Biochemist: Which surface of the target, a thiamine diphosphokinase from the Bacteroidota/Chlorobiota group, does the binder cover? The binder is a 73-residue minibinder.

Target: MRILILANGSEPSSGLLGSLREKCDRFVAADGGGNTALKMGFPPDTVIGDLDSFSHAGDFDGELIRDPGQETNDLEKALGLARSLKAVRVDVLGATGKRIDHTLKNLSVLQQFDPFFDTLAFYDDLFYTRILPRDFSLRLPPGHLVSLFPLSGKVEGIVTQGLRYPLNNEPLENGRRDGTSNETDEGPVRIQHTSGTLLFMTALAPGLL

Starting binder: MTPEEKRAIANRIFFEIAGEEFAEEMDQLSEEEFTDLWSEVMELGKGLEDEEDFKEQARELIREFLKRVKEKR

This is the structural model for those sequences.
Amino acid sequence: MRILILANGSEPSSGLLGSLREKCDRFVAADGGGNTALKMGFPPDTVIGDLDSFSHAGDFDGELIRDPGQETNDLEKALGLARSLKAVRVDVLGATGKRIDHTLKNLSVLQQFDPFFDTLAFYDDLFYTRILPRDFSLRLPPGHLVSLFPLSGKVEGIVTQGLRYPLNNEPLENGRRDGTSNETDEGPVRIQHTSGTLLFMTALAPGLL
Amino acid sequence: MTPEEKRAIANRIFFEIAGEEFAEEMDQLSEEEFTDLWSEVMELGKGLEDEEDFKEQARELIREFLKRVKEKR
């Protein structure tokens, strides 16, 4: 099962939302993301959250799930639903942009929920963002933006192939060294690491959808 | 504009055009076809510094590329 979540960050382009909507089995909006989805003409199957920001709660034709929990944000609630539905792949729009404090929280949520899915990724009009497995490969055009970021402390044993600025059994560490503003070189990209939480950000490509 | 800004603009334009006019072609676009398109877009960006000129020419380039992909199939 493949689930699309739209949260209440920056509004994605209609093309990006439409492409991901066509590929998913369920479209879930997180609270105020429901307003965005309806405005764009892509009604979600489900709206979940405390529903205080969803202005159509009284006349929405799909499923409403009210979860007023104070300790979780609406993206966490939508991901909890995706987990209960046994989703294999989860694509998230609107987790970034607007307020930087919300973006930071959502990156923490990305780390919290990553172990429960084969693939959990954030999309915006600029980037594909995910936490990498220990051995990752992808083909991208040369000169394609790639950033590696040590999300939680230290990431060890990083070996890369296909990047302009390679790492050869080197660490990255939050607050000390990061790998932002790298780019693809020739051949497939391969990124390995032995421990830690390695965040991968790359410019969008069709193969990532 | 920086190269990163040109890339971001081009990516947004690509998904807008592909999603609206060439959804089927986008789903079937090979890695090599996308790499070819991207090379053309980046080459276009080297010659253009005005944002609106770049957007206009990138739209045309992307649309024509996707039309060629559609006609080939």

Structural biologist: A patch combining a helix near the target's N-terminus with strands and loops toward its C-terminus. Nothing here is measured: every structure and outcome comes from a prediction model.

Biochemist: The starting binder is our incumbent, and has no reliable pose to supply contacts. Does R12N+F15Y+D27Y+E31W hurt its binding?

Structural biologist: Yes, predicted binding worsens. The pose stays uncertain, so contacts cannot explain why.

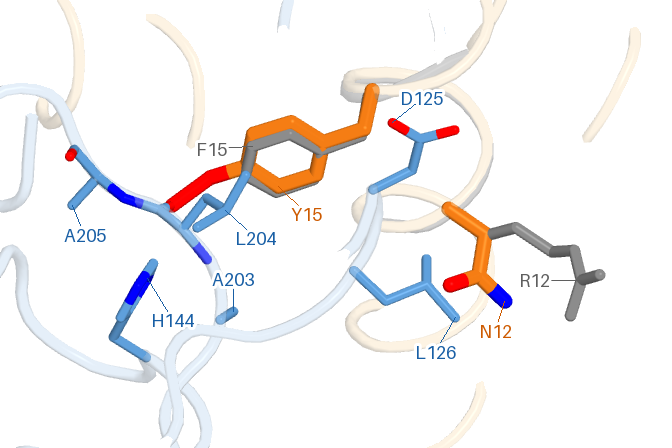
Binder mutations R12N and F15Y near target L126 and L204, the old binder overlaid on the new pose, with old side chains gray, new ones orange and target residues blue. Dashes in these pictures mark polar contacts in a single prediction; the text goes by what most predictions agree on, which may be fewer bonds.

Biochemist: Does E16D, in the first helix, raise, lower or preserve binding?

Structural biologist: It lowers predicted binding, again without a trustworthy pose.

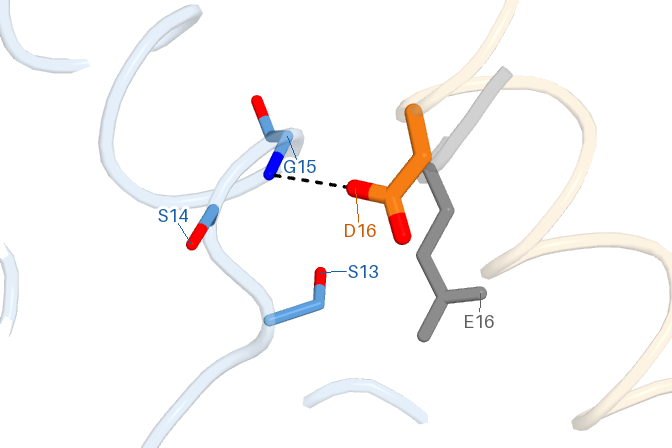
Binder E16D beside target S13, S14 and G15.

Biochemist: Does the R7E+D27Y variant hold on more tightly?

Structural biologist: Seemingly not; its modelled grip loosens. Its placement is unresolved too, so the starting design stays.

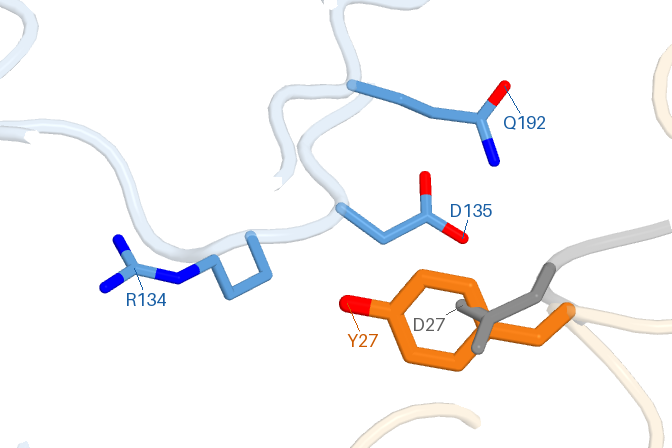
Binder D27Y near target R134, D135 and Q192, with the old binder overlaid on the new pose.

Biochemist: Would E16D+E20T+E32D+T35Y, spanning the first two helices, be a step backward?

Structural biologist: No, a predicted step forward, and the new incumbent has a credible pose. Binder D16 rests against target S13 and hydrogen-bonds to the G15 backbone. Binder T20 meets target S14, and Y35 lies against target R139, while D32 has no steady partner. E16D was unfavorable alone, so context matters, and no single mutation earns the credit.

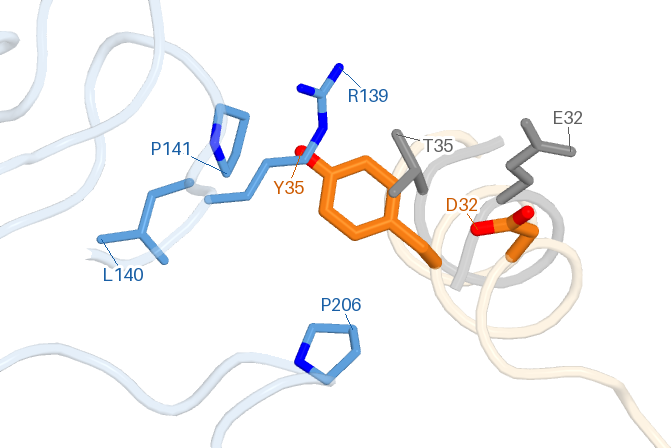
Binder T35Y and E32D near target R139, L140 and P141, with the old binder overlaid on the new pose.

Biochemist: Binder F34, in the second helix, sits against target P206. Does F34L hurt?

Structural biologist: No, it helps in the prediction and is kept. Leucine touches the same proline. A smaller hydrophobic group may fit more comfortably, though the contacts don't show why.

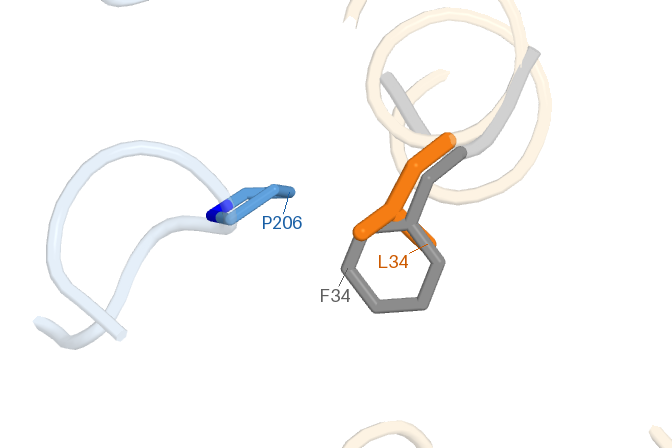
Binder F34L beside target P206.

Biochemist: Binder D16 touches target S13 and bonds to the G15 backbone. Which way does D16S move binding?

Structural biologist: Sharply down, by the model. Serine only grazes G15, losing both the packing and the hydrogen bond. Aspartate probably suits the start of this target helix, where backbone NH groups can welcome a carboxylate.

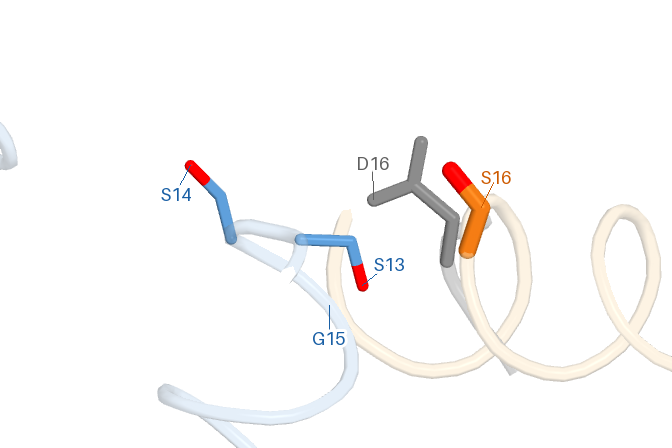
Binder D16S with target S13, S14 and G15.

Biochemist: Binder E4 has no steady contact, and D27 lies near target E22, acid beside acid. Does E4Q+D27K grip more tightly?

Structural biologist: Seemingly yes, in the prediction, and both mutations carry forward. K27 lies against E22 in a salt bridge, while Q4 has no steady contact yet. Turning repulsion into attraction is the likely reason, although D27K is not isolated.

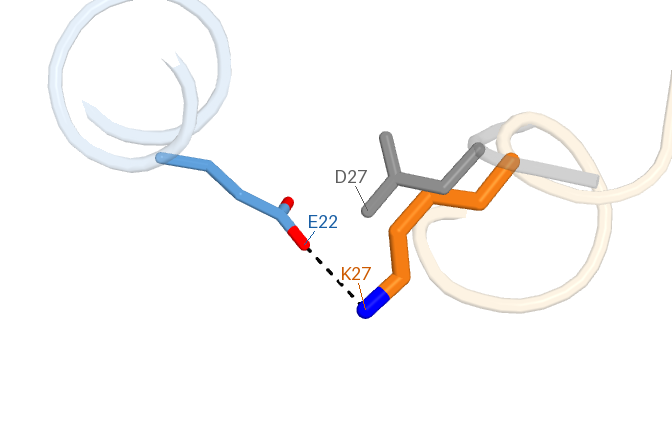
Binder D27K opposite target E22.

Biochemist: Binder R7 hydrogen-bonds to target H144 and the G143 backbone. Would R7Y be a step backward?

Structural biologist: Yes, predicted binding worsens, so arginine stays. Tyrosine packs against H144 and bonds to it, but loses the backbone bond. Arginine's flexible reach and multiple donors may serve that backbone better.

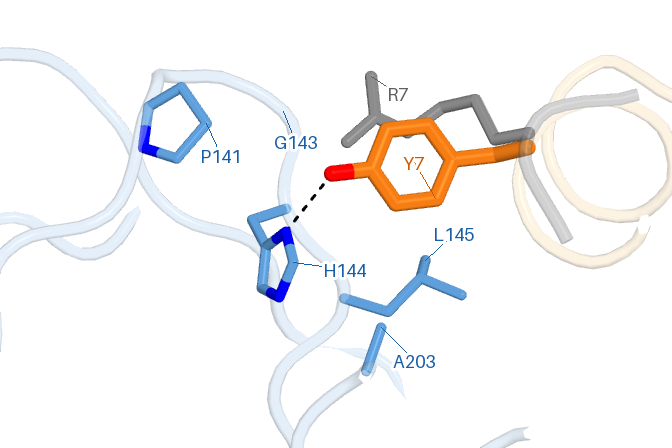
Binder R7Y near target G143, H144 and L145.

Biochemist: Take R7Y+D16Q+G19W+W38I. Besides the R7 and D16 contacts, binder G19 brushes target G15 and S19, and W38 covers target P141, H144, A205 and P206. Does this hurt?

Structural biologist: No, computed binding is essentially unchanged, and the incumbent stands. Q16 barely reaches the target, I38 keeps only the prolines, and binder T20 and K27 lose packing. However, Y7 spreads over target G143 to L145, W19 meets target G15, and binder Q4 gains contacts with target L145, S181 and E183. Gains may offset losses, so D16 is not indispensable in every setting.

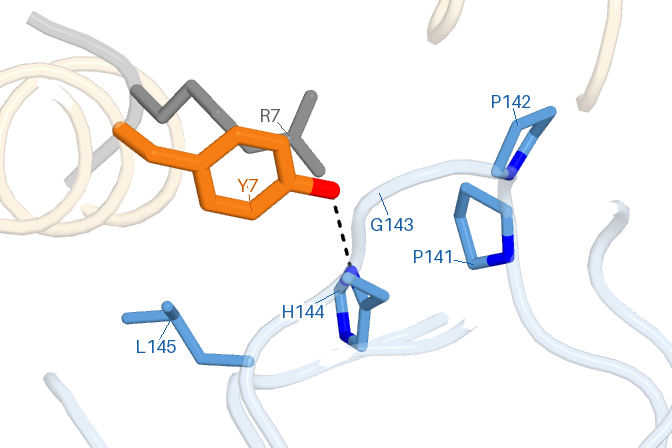
Binder R7Y alongside target P141 through L145.

Biochemist: Binder S39, in the second helix, makes no lasting contact. Does S39L raise, lower or preserve binding?

Structural biologist: It raises predicted binding and joins the incumbent. Leucine settles on target P141, which binder Y35 stops touching. A nonpolar side chain plausibly covers the proline ring better than a short hydroxyl does.

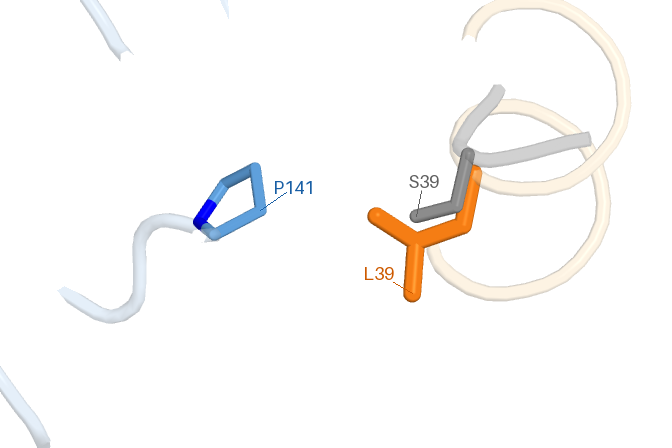
Binder S39L next to target P141.

Biochemist: Binder Q4 now bonds to target E183, A8 grazes target L126, F15 lies against target L204, A205, P206 and L209, and L39 covers P141. Does Q4M+A8G+F15A+L39A hold on more tightly?

Structural biologist: Seemingly not; its modelled grip loosens greatly, and it is dropped. No reliable pose remains. Stripping two hydrophobic side chains is a plausible cause, but glycine can also destabilize a helix, and methionine lacks glutamine's hydrogen-bonding amide.

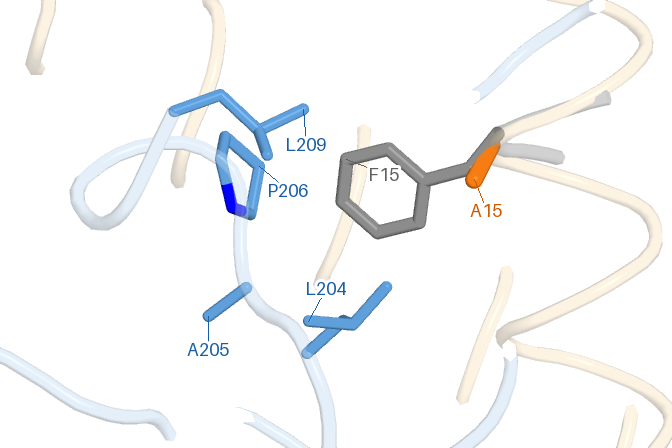
Binder F15A facing target L204, A205, P206 and L209.

Biochemist: Would A8L, at that glancing contact with target L126, be a step backward?

Structural biologist: No, the model sees a step forward, and it is kept. Leucine reaches target F127, and binder R12 gains packing against L126. The larger side chain probably fills hydrophobic space that alanine leaves empty.

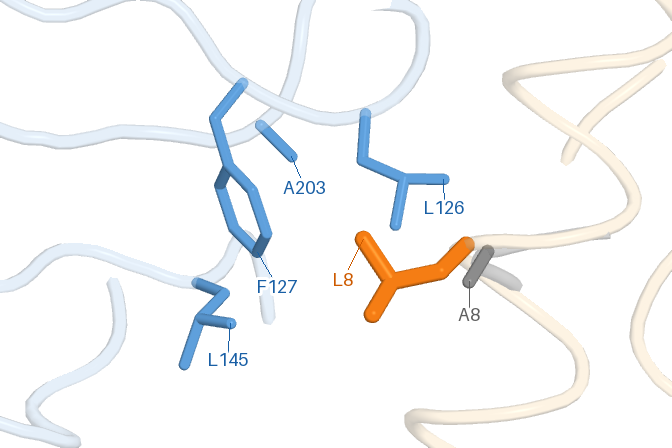
Binder A8L near target L126, F127, L145 and A203.

Biochemist: Binder T20 rests on target S14. Does T20Q hurt?

Structural biologist: No, predicted binding is about the same, and threonine stays. Glutamine only skims target S14 and G15, suggesting that close packing here contributes little.

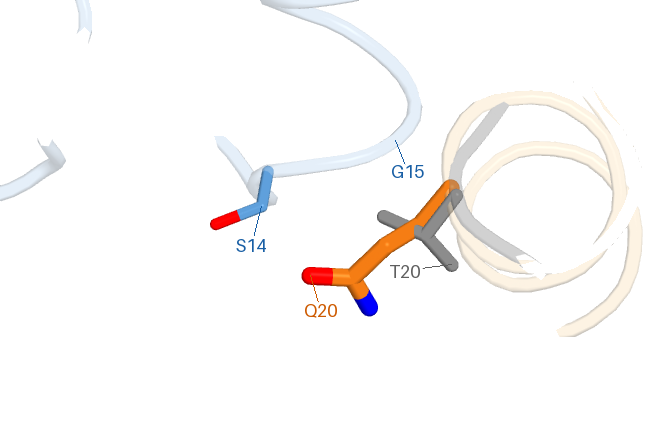
Binder T20Q beside target S14 and G15.

Biochemist: Binder F15 and G19 retain their contacts, K27 pairs with target E22, and D32 now forms a salt bridge with target R139. What does F15T+G19V+K27L+D32F do to binding?

Structural biologist: It lowers predicted binding steeply, leaving no dependable pose, and is discarded. The aromatic ring and the charges behind both salt bridges go together, so the blame cannot be divided.

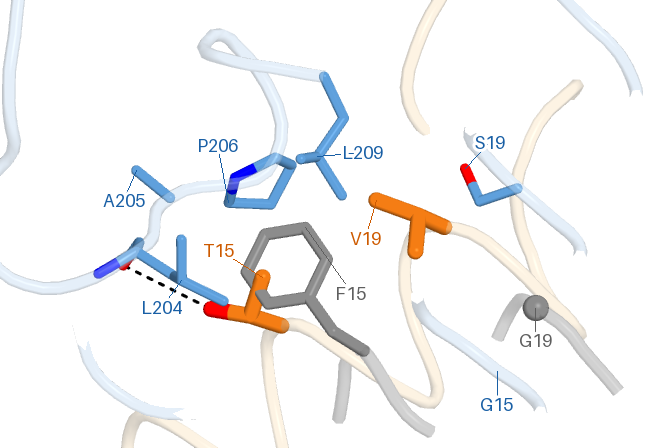
Binder F15T and G19V near target G15, S19, L204 and P206.

Biochemist: Binder Q4 bonds to target E183 and the G143 backbone, and R7 to the P142 and G143 backbones. D16 and W38 sit as before. Does Q4E+R7E+D16E+W38Y grip more tightly?

Structural biologist: Seemingly not; the computed grip is far looser, so the incumbent stays. E4 touches target L145, but positions 4, 7 and 16 lose their hydrogen bonds. Y38 keeps both prolines and bonds to the target L204 backbone, yet leaves H144 and A205. Glutamate cannot donate to backbone carbonyls as glutamine and arginine can, which may explain part of the loss.

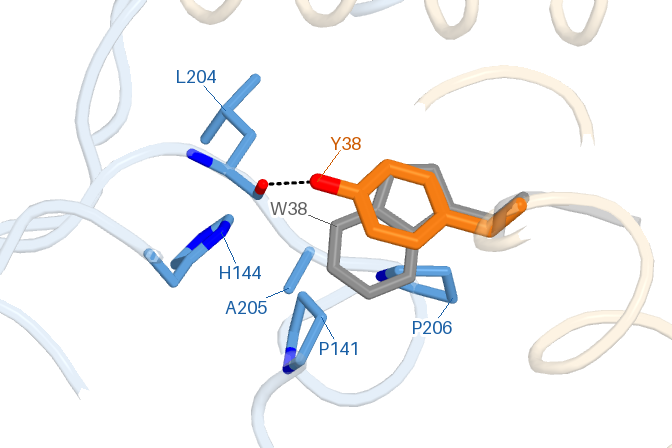
Binder W38Y among target P141, H144, L204, A205 and P206.

Biochemist: With binder Q4, G19, W38 and L39 making those same contacts, would Q4E+G19E+W38Y+L39D be a step backward?

Structural biologist: Yes, predicted binding worsens greatly. E19 bonds to target S19 and Y38 to target H144, but E4 loses steady contact and D39 only brushes target P141 and P142. Binder D16 and T20 lose their hold, and binder E24 approaches target E22. Added negative charge near acids and nonpolar prolines probably outweighs the new bonds.

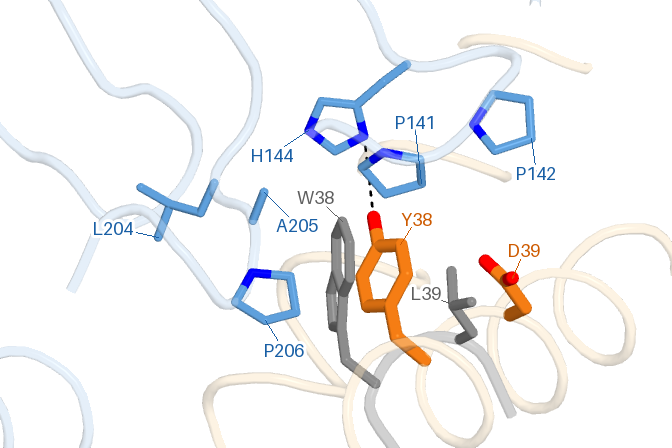
Binder W38Y and L39D near target P141, P142, H144 and P206.

Biochemist: Which design is best overall?

Structural biologist: The incumbent, carrying E4Q+A8L+E16D+E20T+D27K+E32D+F34L+T35Y+S39L. It has a confidently modelled interface and is predicted to bind far better than the start.

Final binder: MTPQEKRLIANRIFFDIAGTEFAEEMKQLSEDELYDLWLEVMELGKGLEDEEDFKEQARELIREFLKRVKEKR

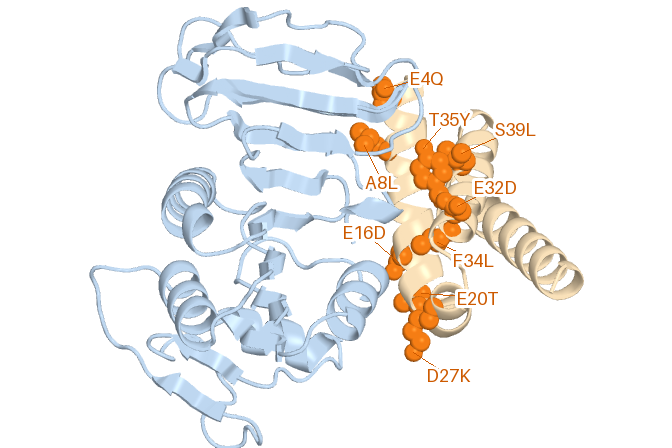
The whole final complex, target pale blue and binder pale orange, with side chains that differ from the start as orange spheres.

Biochemist: What does this target want from a binder?

Structural biologist: The predictions favor a hydrophobic center with polar edges. Binder F15 and W38 spread over the surface around target P206, though their importance is inferred only from contacts and combined mutations. Leucines at binder positions 8, 34 and 39, facing target F127, P206 and P141, each help individually.

Around them, the model favors hydrogen-bond donors at binder Q4 and R7 for the target G143 backbone, and aspartate at 16 for the G15 backbone. Binder K27 and D32 complement target E22 and R139, with Y35 also against R139, while position 20 accepts threonine or glutamine. The predictions discourage serine at 16, tyrosine alone at 7, and combinations that shrink F15 or put acids at 4, 7 or 39.